Designing a nanobody against a gamma-butyrobetaine hydroxylase-like domain

The target is a gamma-butyrobetaine hydroxylase-like N-terminal domain-containing protein from Pseudomonadota. Its binding site consists mainly of strands, with neighbouring loops and a helix tryptophan.

Target sequence: MSLTTPLPARLTVHRQTRVLEIVFEDGASFRIPFELMRVYSPSAEVRGHGPGQETLQTGKREVLIDALEPVGNYAVQPTFSDGHDTGIFTWEYLYFLGAEQDRLWSEYLSRLAKAGANRETPVPQQGAGGTGGCGHGARHDH

Starting nanobody: QVQLVESGGGLVQVGGSLRLSCVVSGSFEGLIGIGWYRQAPGKRREMVADIFYDKLEIYAGSVKGRFTISRDNAKKTSYLQMNNVKPEDTGVYYCRLLGRGSYWGQGTQVTVSS

A model of the two together, with the target as the first chain:
């Protein structure tokens, strides 16, 4: 009851396989994809400013972690290769991501499918099929 | 007002070992870790290993199992033990103070000869 999350013992940043390996003092060990961390980043950019304001992240398949900065003794702040560096990942949140990663990944893929988006191409926050107010592509676009 | 000074670089044969040191001097407050980065010619500076002030070790996958980071709090020194070195380990090794601010040492050259 007093303590619900073990402390981390070791982290390894695997750039070639794009996973963060984290070993906790309770013996739990996870390999958490950089992409999972990026698309579930606890930053305002991803979560928005309140419940129900989350922003679907797209086009993050190739993202890397370039650095990890400590935040107190309770979290790390990654710098991702796409410039995202505003997420503060507590040890509790990393444990959660590691333990629930299959469920969270399936939910993310479902959200992508419903929005007509994918992991390779960044799109606007609205669904991919929506017409920008400019049509023209316009021209923008098109 | 914080200074970091790396030492221990030099020429080392493939498969050999080398121990780098980083001495921190000056005044600083708060939770502080020490990190080691390296930069090869023509490449970006990359993280090698971090140690939060006396506890959590973080490694790049490319050095896991070969390099060990440690620190001696009494001497305000971090060590990077480099074992089984490879040609791709060649570069300038920098230590930095992690956390608030960006404090870097001047670097120490490691050259792995074949």
């Amino acid at each position: 009851m007093s303590l619900t999350t073990p402390l981390p013992a070791r982290l390894t940043v695997h750039r070639q396989t794009r996973v963060l390996e984290i070993v906790f003092e309770d013996g739990a060990s996870f390999r958490i994809p950089f992409e999972l961390m990026r698309v579930y980043s606890p930053s305002a950019e991803v979560r928005g400013h309140g419940p129900g304001q989350e922003t679907l992240q797209t086009g993050k398949r190739e993202v890397l972690i370039d650095a990890l900065e400590p935040v107190g003794n309770y979290a790390v702040q990654p710098t991702f290769s796409d410039g995202h560096d505003t997420g503060i990942f507590t040890w509790e949140y990393l444990y959660f991501l590691g333990a629930e990663q299959d469920r969270l990944w399936s939910e993310y893929l479902s959200r992508l499918a419903k929005a007509g988006a994918n992991r390779e191409t960044p799109v606007p926050q609205q669904g991919a099929g929506g017409t920008g107010g400019c049509g023209h592509g316009a021209r923008h676009d098109h | 007002q914080v200074q970091l000074v790396e030492s221990g670089g030099g020429l080392v044969q493939v498969g050999g070992s080398l121990r780098l040191s980083c001495v921190v001097s000056g005044s600083f407050e708060g939770l502080i870790g020490i990190g080691w980065y390296r930069q090869a010619p023509g490449k970006r500076r990359e993280m090698v290993a971090d140690i939060f002030y006396d506890k959590l070790e973080i490694y790049a996958g490319s050095v896991k199992g070969r390099f060990t980071i440690s620190r001696d709090n009494a001497k305000k020194t971090s060590y990077l033990q480099m074992n089984n070195v490879k040609p791709e380990d060649t570069g300038v090794y920098y230590c930095r103070l992690l956390g608030r601010g960006s404090y870097w040492g001047q670097g120490t050259q490691v050259t792995v000869s074949s």

Numbering is sequential along each chain, not an antibody scheme. All structures and outcomes here are computed, and none has been measured in an experiment.

In the starting design, our first baseline, binder E57, Y59 and G61 form backbone hydrogen bonds with target L11 and V13. Binder L56 nestles against target residues 8 to 11 and W91, while binder F52 and L98 meet target P70. Binder K64 and R96 form salt bridges with target E21 and E69, respectively.

Problem: What does G99A do in CDR3?

Solution: Predicted binding is about unchanged, and the baseline stays. A backbone hydrogen bond to target E69 disappears, perhaps offset by a new one between binder E57 and target A9.

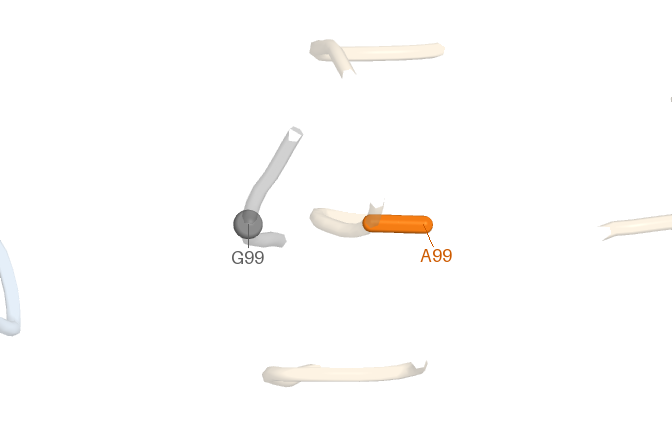
G99A, with the old binder overlaid on the new pose; close-ups show old side chains gray, new ones orange and target residues blue, though none is near enough here. Here and below, any dashes link polar atoms that lie close in one sampled model; the discussion ignores those that don't recur across predictions.

Problem: How does Y59F in CDR2 fare?

Solution: It is predicted to weaken binding greatly. Phenylalanine keeps the backbone bonds to target L11 and V13 and rests against target R10. The missing hydroxyl may matter, but the contacts do not show why.

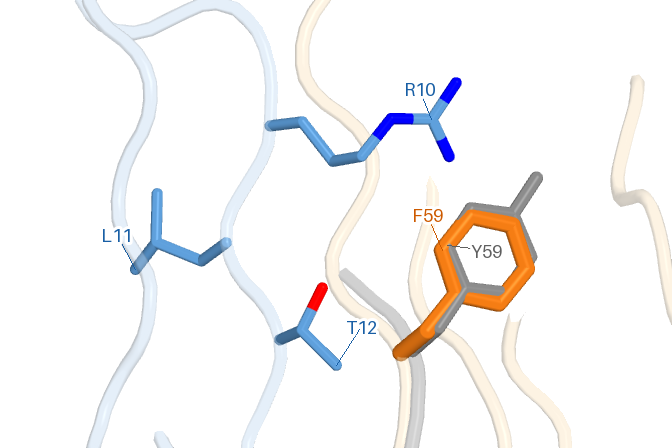
Y59F beside target R10, L11 and T12.

Problem: What about K55Y/E57Q/G99V, spanning CDR2 and CDR3?

Solution: This candidate comes out behind in the prediction. The new tyrosine hydrogen-bonds to target N73 and W91, and glutamine adds a backbone bond to target A9. However, position 99 loses its bond to target E69, and some packing against target A9, V13 and V76 goes. The losses may outweigh the gains.

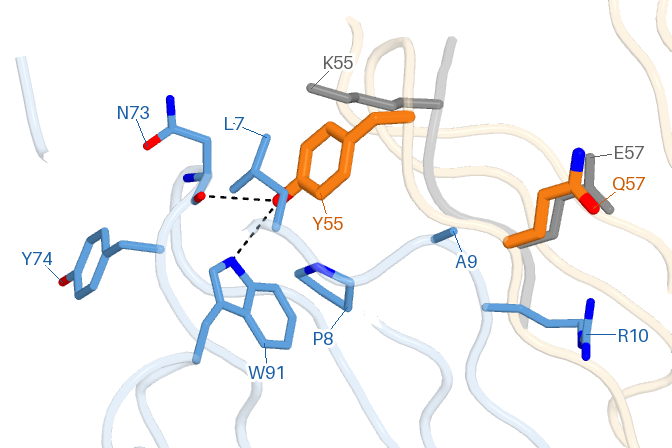
K55Y/E57Q near target L7, P8, A9, N73 and W91.

Problem: What follows from L31Y in CDR1?

Solution: Binding is predicted to weaken. Neither residue steadily touches the target, so the effect is probably indirect: binder F52 loses target V76, and binder G99 loses target E69.

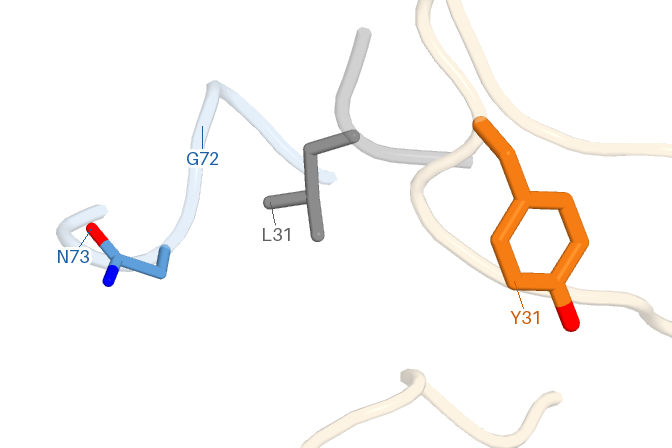
L31Y near target G72 and N73.

Problem: How does F52M/L56M/E57L, all in CDR2, compare?

Solution: It falls far behind in the prediction, with no reliable placement on the target. Flexible methionines may fit target P70 and W91 less well than the original side chains, but no replacement is isolated.

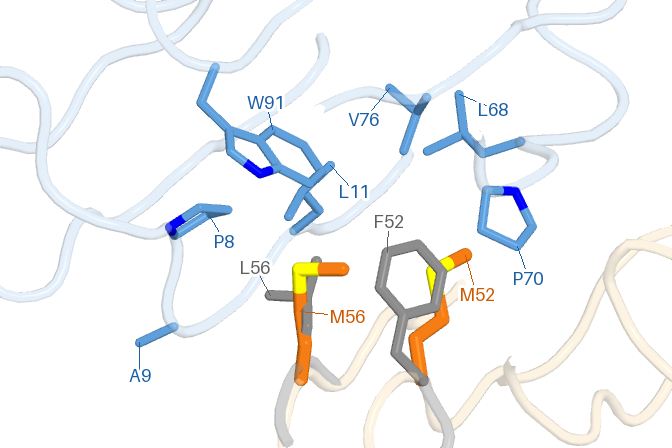
F52M/L56M with target L11, P70, V76 and W91.

Problem: And L56R/Y59K/R96H, in CDR2 and CDR3?

Solution: Predicted binding weakens sharply, and the binder's position is uncertain. Plausibly, arginine brings charge into the nonpolar patch at target L11 and W91, while the shorter, mostly neutral histidine cannot maintain the salt bridge to target E69.

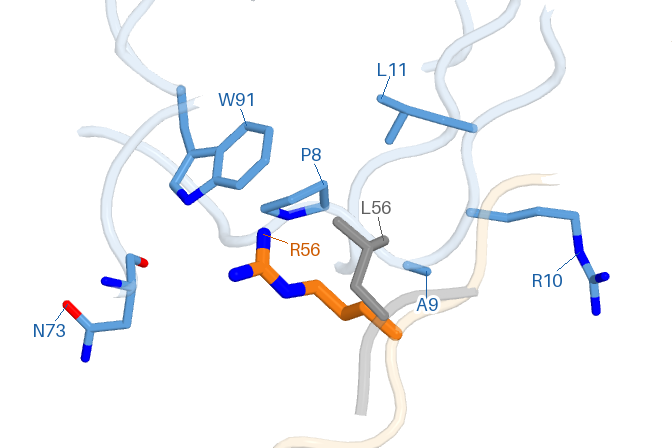
L56R, overlaid on the earlier pose, near target P8, L11 and W91.

Problem: What happens with F52V/K55I/E57W in CDR2?

Solution: The candidate comes out far behind in the prediction. The binder docks differently: position 52 leaves target P70 and V76 for Y93 and F96, and position 57 trades its backbone bond to target L11 for contact with target P51. These contacts seem a poor substitute.

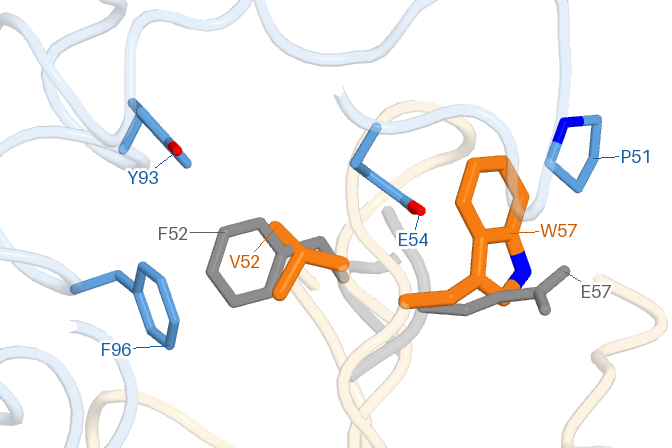
F52V/E57W with target P51, E54, Y93 and F96, the old binder overlaid on the new pose.

Problem: What does E57I do alone?

Solution: It is predicted to weaken binding. The backbone bond to target L11 is lost, and isoleucine only grazes target R10 and L11. Binder K64 gains a hydrogen bond to target T12 but sits near positive target R10. Disturbed strand pairing and the lost negative charge could both contribute.

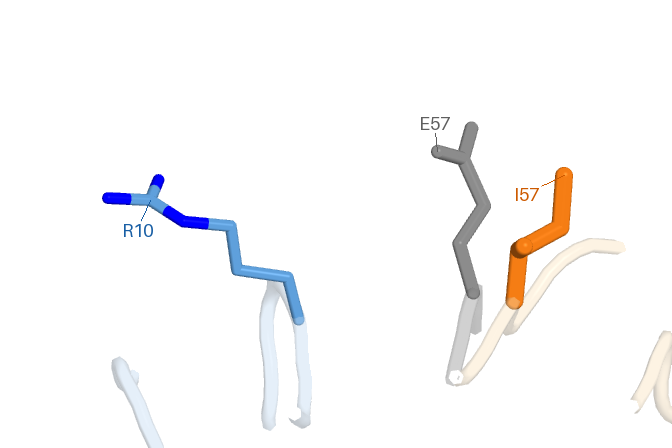
E57I beside target R10.

Problem: Where does G33S/F52L/G101R, one replacement per CDR, land?

Solution: It comes out ahead in the prediction and becomes the baseline. Leucine keeps target P70 but releases V76, serine brushes target P70, and arginine makes no lasting contact. Binder I32 now meets target G72, binder E57 adds a backbone bond to target A9, and binder Y59 lies against target R10. Binder M47, I58 and G99 lose contacts with target V13, L68 and E69, respectively. The binder may settle better along the strand, though no single replacement can take the credit.

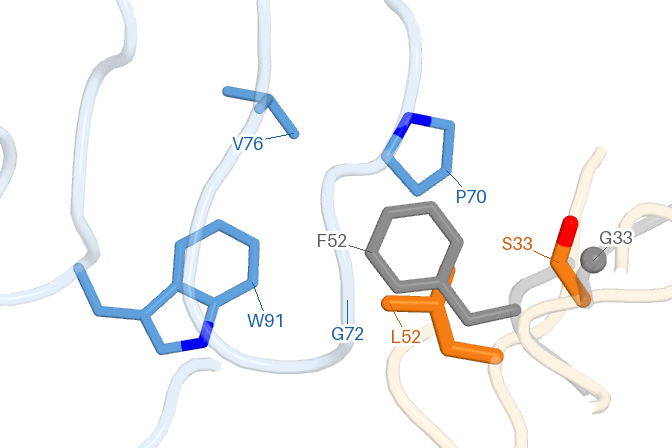
G33S/F52L with target P70, G72, V76 and W91.

Problem: What does G99A do on this baseline?

Solution: The prediction stays about level, so glycine remains. Neither residue holds a target contact, which may explain why the added methyl matters little.

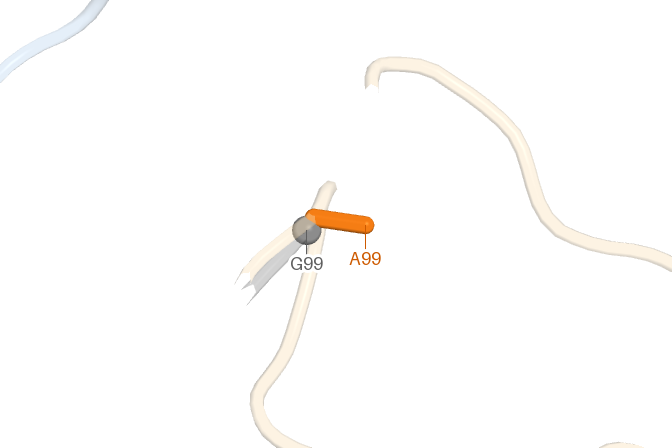
G99A, with no target residue near enough to draw.

Problem: How about D54S in CDR2?

Solution: It is predicted to strengthen binding and is carried forward. Both residues only skim target N73, so contacts do not explain the gain. Removing a charge at the interface edge might lower the cost of shedding water.

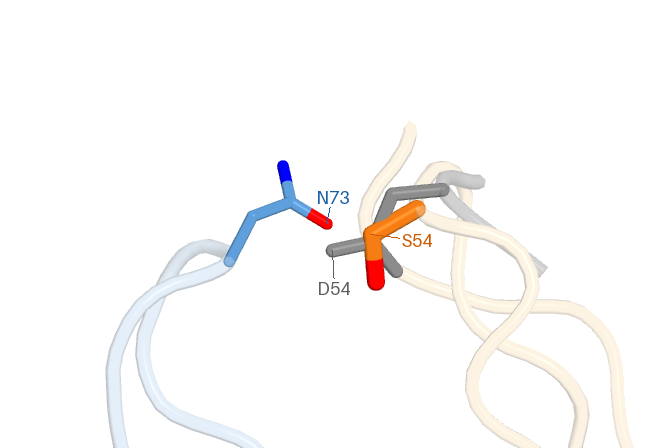
D54S beside target N73.

Problem: What comes of D50E/L52F/Y59R in CDR2?

Solution: The prediction puts it behind the baseline. Phenylalanine regains target V76, and binder E46 forms a salt bridge with target R15. But the new arginine sits near target R10, where repulsion is plausible, and the backbone bond to target A9 and packing against target G72 vanish.

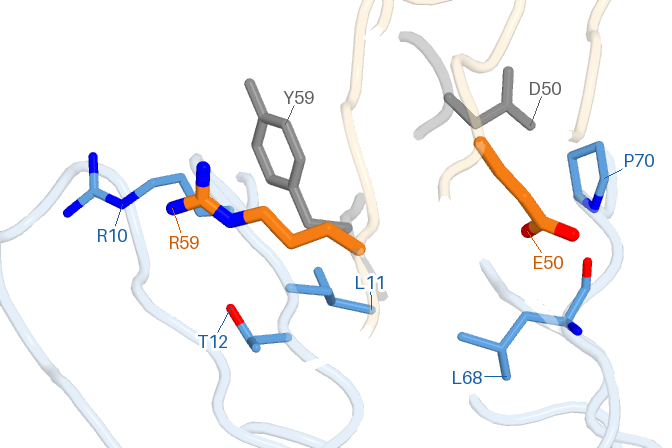
D50E/Y59R with target R10, T12, L68 and P70.

Problem: How does L52T/E57W/L98V, in CDR2 and CDR3, perform?

Solution: Binding is predicted to weaken greatly. Tryptophan preserves the backbone bonds and threonine still meets target P70, but the shorter valine no longer reaches that proline. Poorer nonpolar cover of its ring may be responsible, even though binder I32 now touches it.

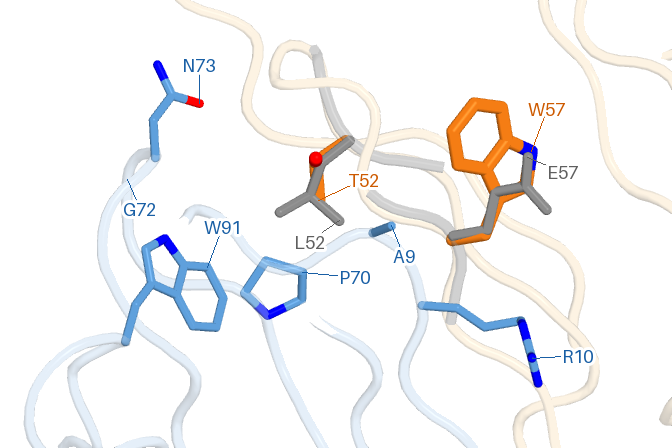
L52T/E57W near target A9, R10, P70 and W91.

Problem: Does E29S in CDR1 shift the balance?

Solution: Predicted binding is essentially the same, and the baseline stands. Neither side chain engages the target consistently, so this charge appears to matter little.

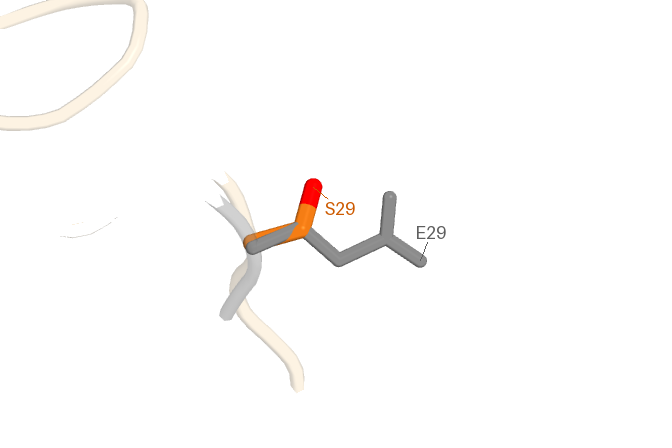
E29S, with no target residue within drawing distance.

Problem: What is the effect of D50A/L52Q/I58L in CDR2?

Solution: It finishes far behind in the prediction. Alanine loses a light touch on target P70, and position 58 shifts from target L11 to L68 and P70. Glutamine hydrogen-bonds to the backbone of target G72, but binder I32 loses its contact there. The new bond apparently cannot repay the altered packing.

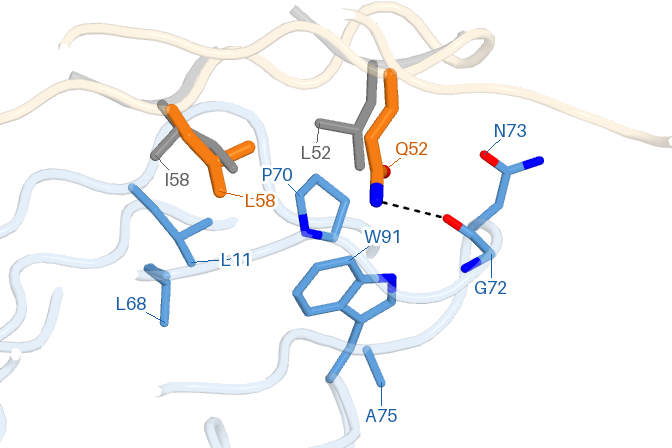
L52Q/I58L with target L11, L68, P70 and G72.

Problem: What about S33F/L52I/L56H, across CDR1 and CDR2?

Solution: Much weaker binding is predicted, without a dependable docking arrangement. Phenylalanine might crowd target P70, and polar histidine may suit the patch around target W91 poorly, but these effects cannot be separated.

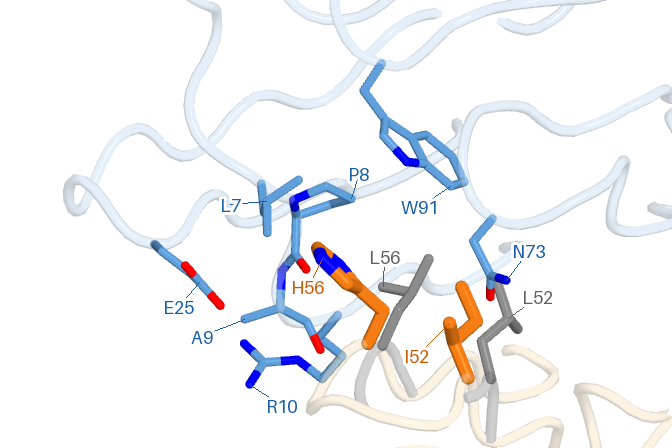
L52I/L56H, overlaid on the earlier pose, near target P8, A9, R10 and W91.

Problem: How does S33R/L56M/Y59N, in the same loops, compare?

Solution: It comes out far behind in the prediction. The new arginine forms a salt bridge with target E69 and leans on target P70, but binder R96 and L98 lose those same partners. Methionine gives up target A9, and asparagine exchanges target R10 for T12. The new contacts seem to displace existing ones rather than add to them.

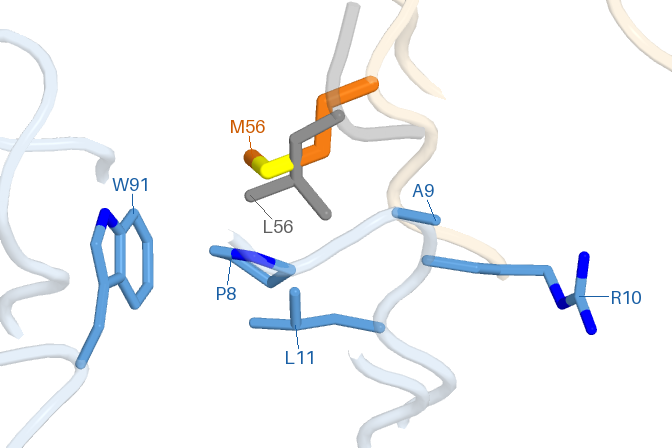
L56M with target P8, A9, R10, L11 and W91.

The best design overall carries G33S/F52L/D54S/G101R. It comes out far ahead of the start in the prediction, with a confidently modelled interface.

Final sequence: QVQLVESGGGLVQVGGSLRLSCVVSGSFEGLISIGWYRQAPGKRREMVADILYSKLEIYAGSVKGRFTISRDNAKKTSYLQMNNVKPEDTGVYYCRLLGRRSYWGQGTQVTVSS

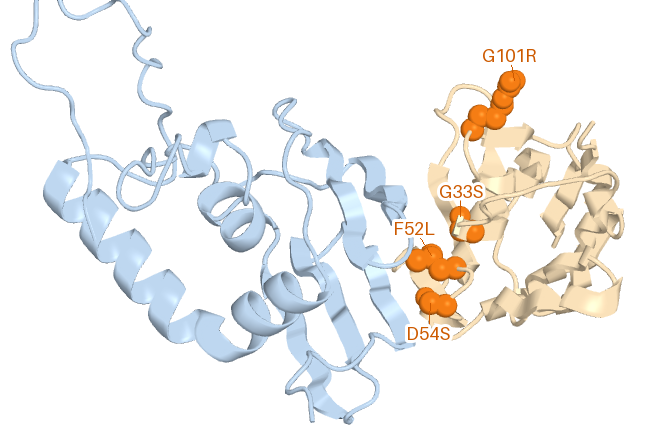
The final complex, target pale blue and binder pale orange, with side chains that differ from the start as orange spheres.

What, then, does this target want? The predictions favor backbone pairing of binder E57, Y59 and G61 with target A9, L11 and V13. Side chains matter there too: glutamate is preferred to isoleucine at 57, and tyrosine strongly to phenylalanine at 59. Around that strand they favor aliphatic packing, with binder L56 against target L11 and W91, binder I58 on target L11, binder L52 and L98 on target P70, and binder I32 on target G72. Positive binder K64 and R96 supply partners for target E21 and E69.

At the binder's edge, the predictions favor serine over aspartate at 54, while S33, L52 and R101 are supported only as a group. They disfavor candidates with polar or charged residues at 52 or 56, or positive ones at 59, although that evidence comes from combined replacements. Above all, they discourage gaining a contact at the expense of the strand pairing or the nonpolar packing beside it.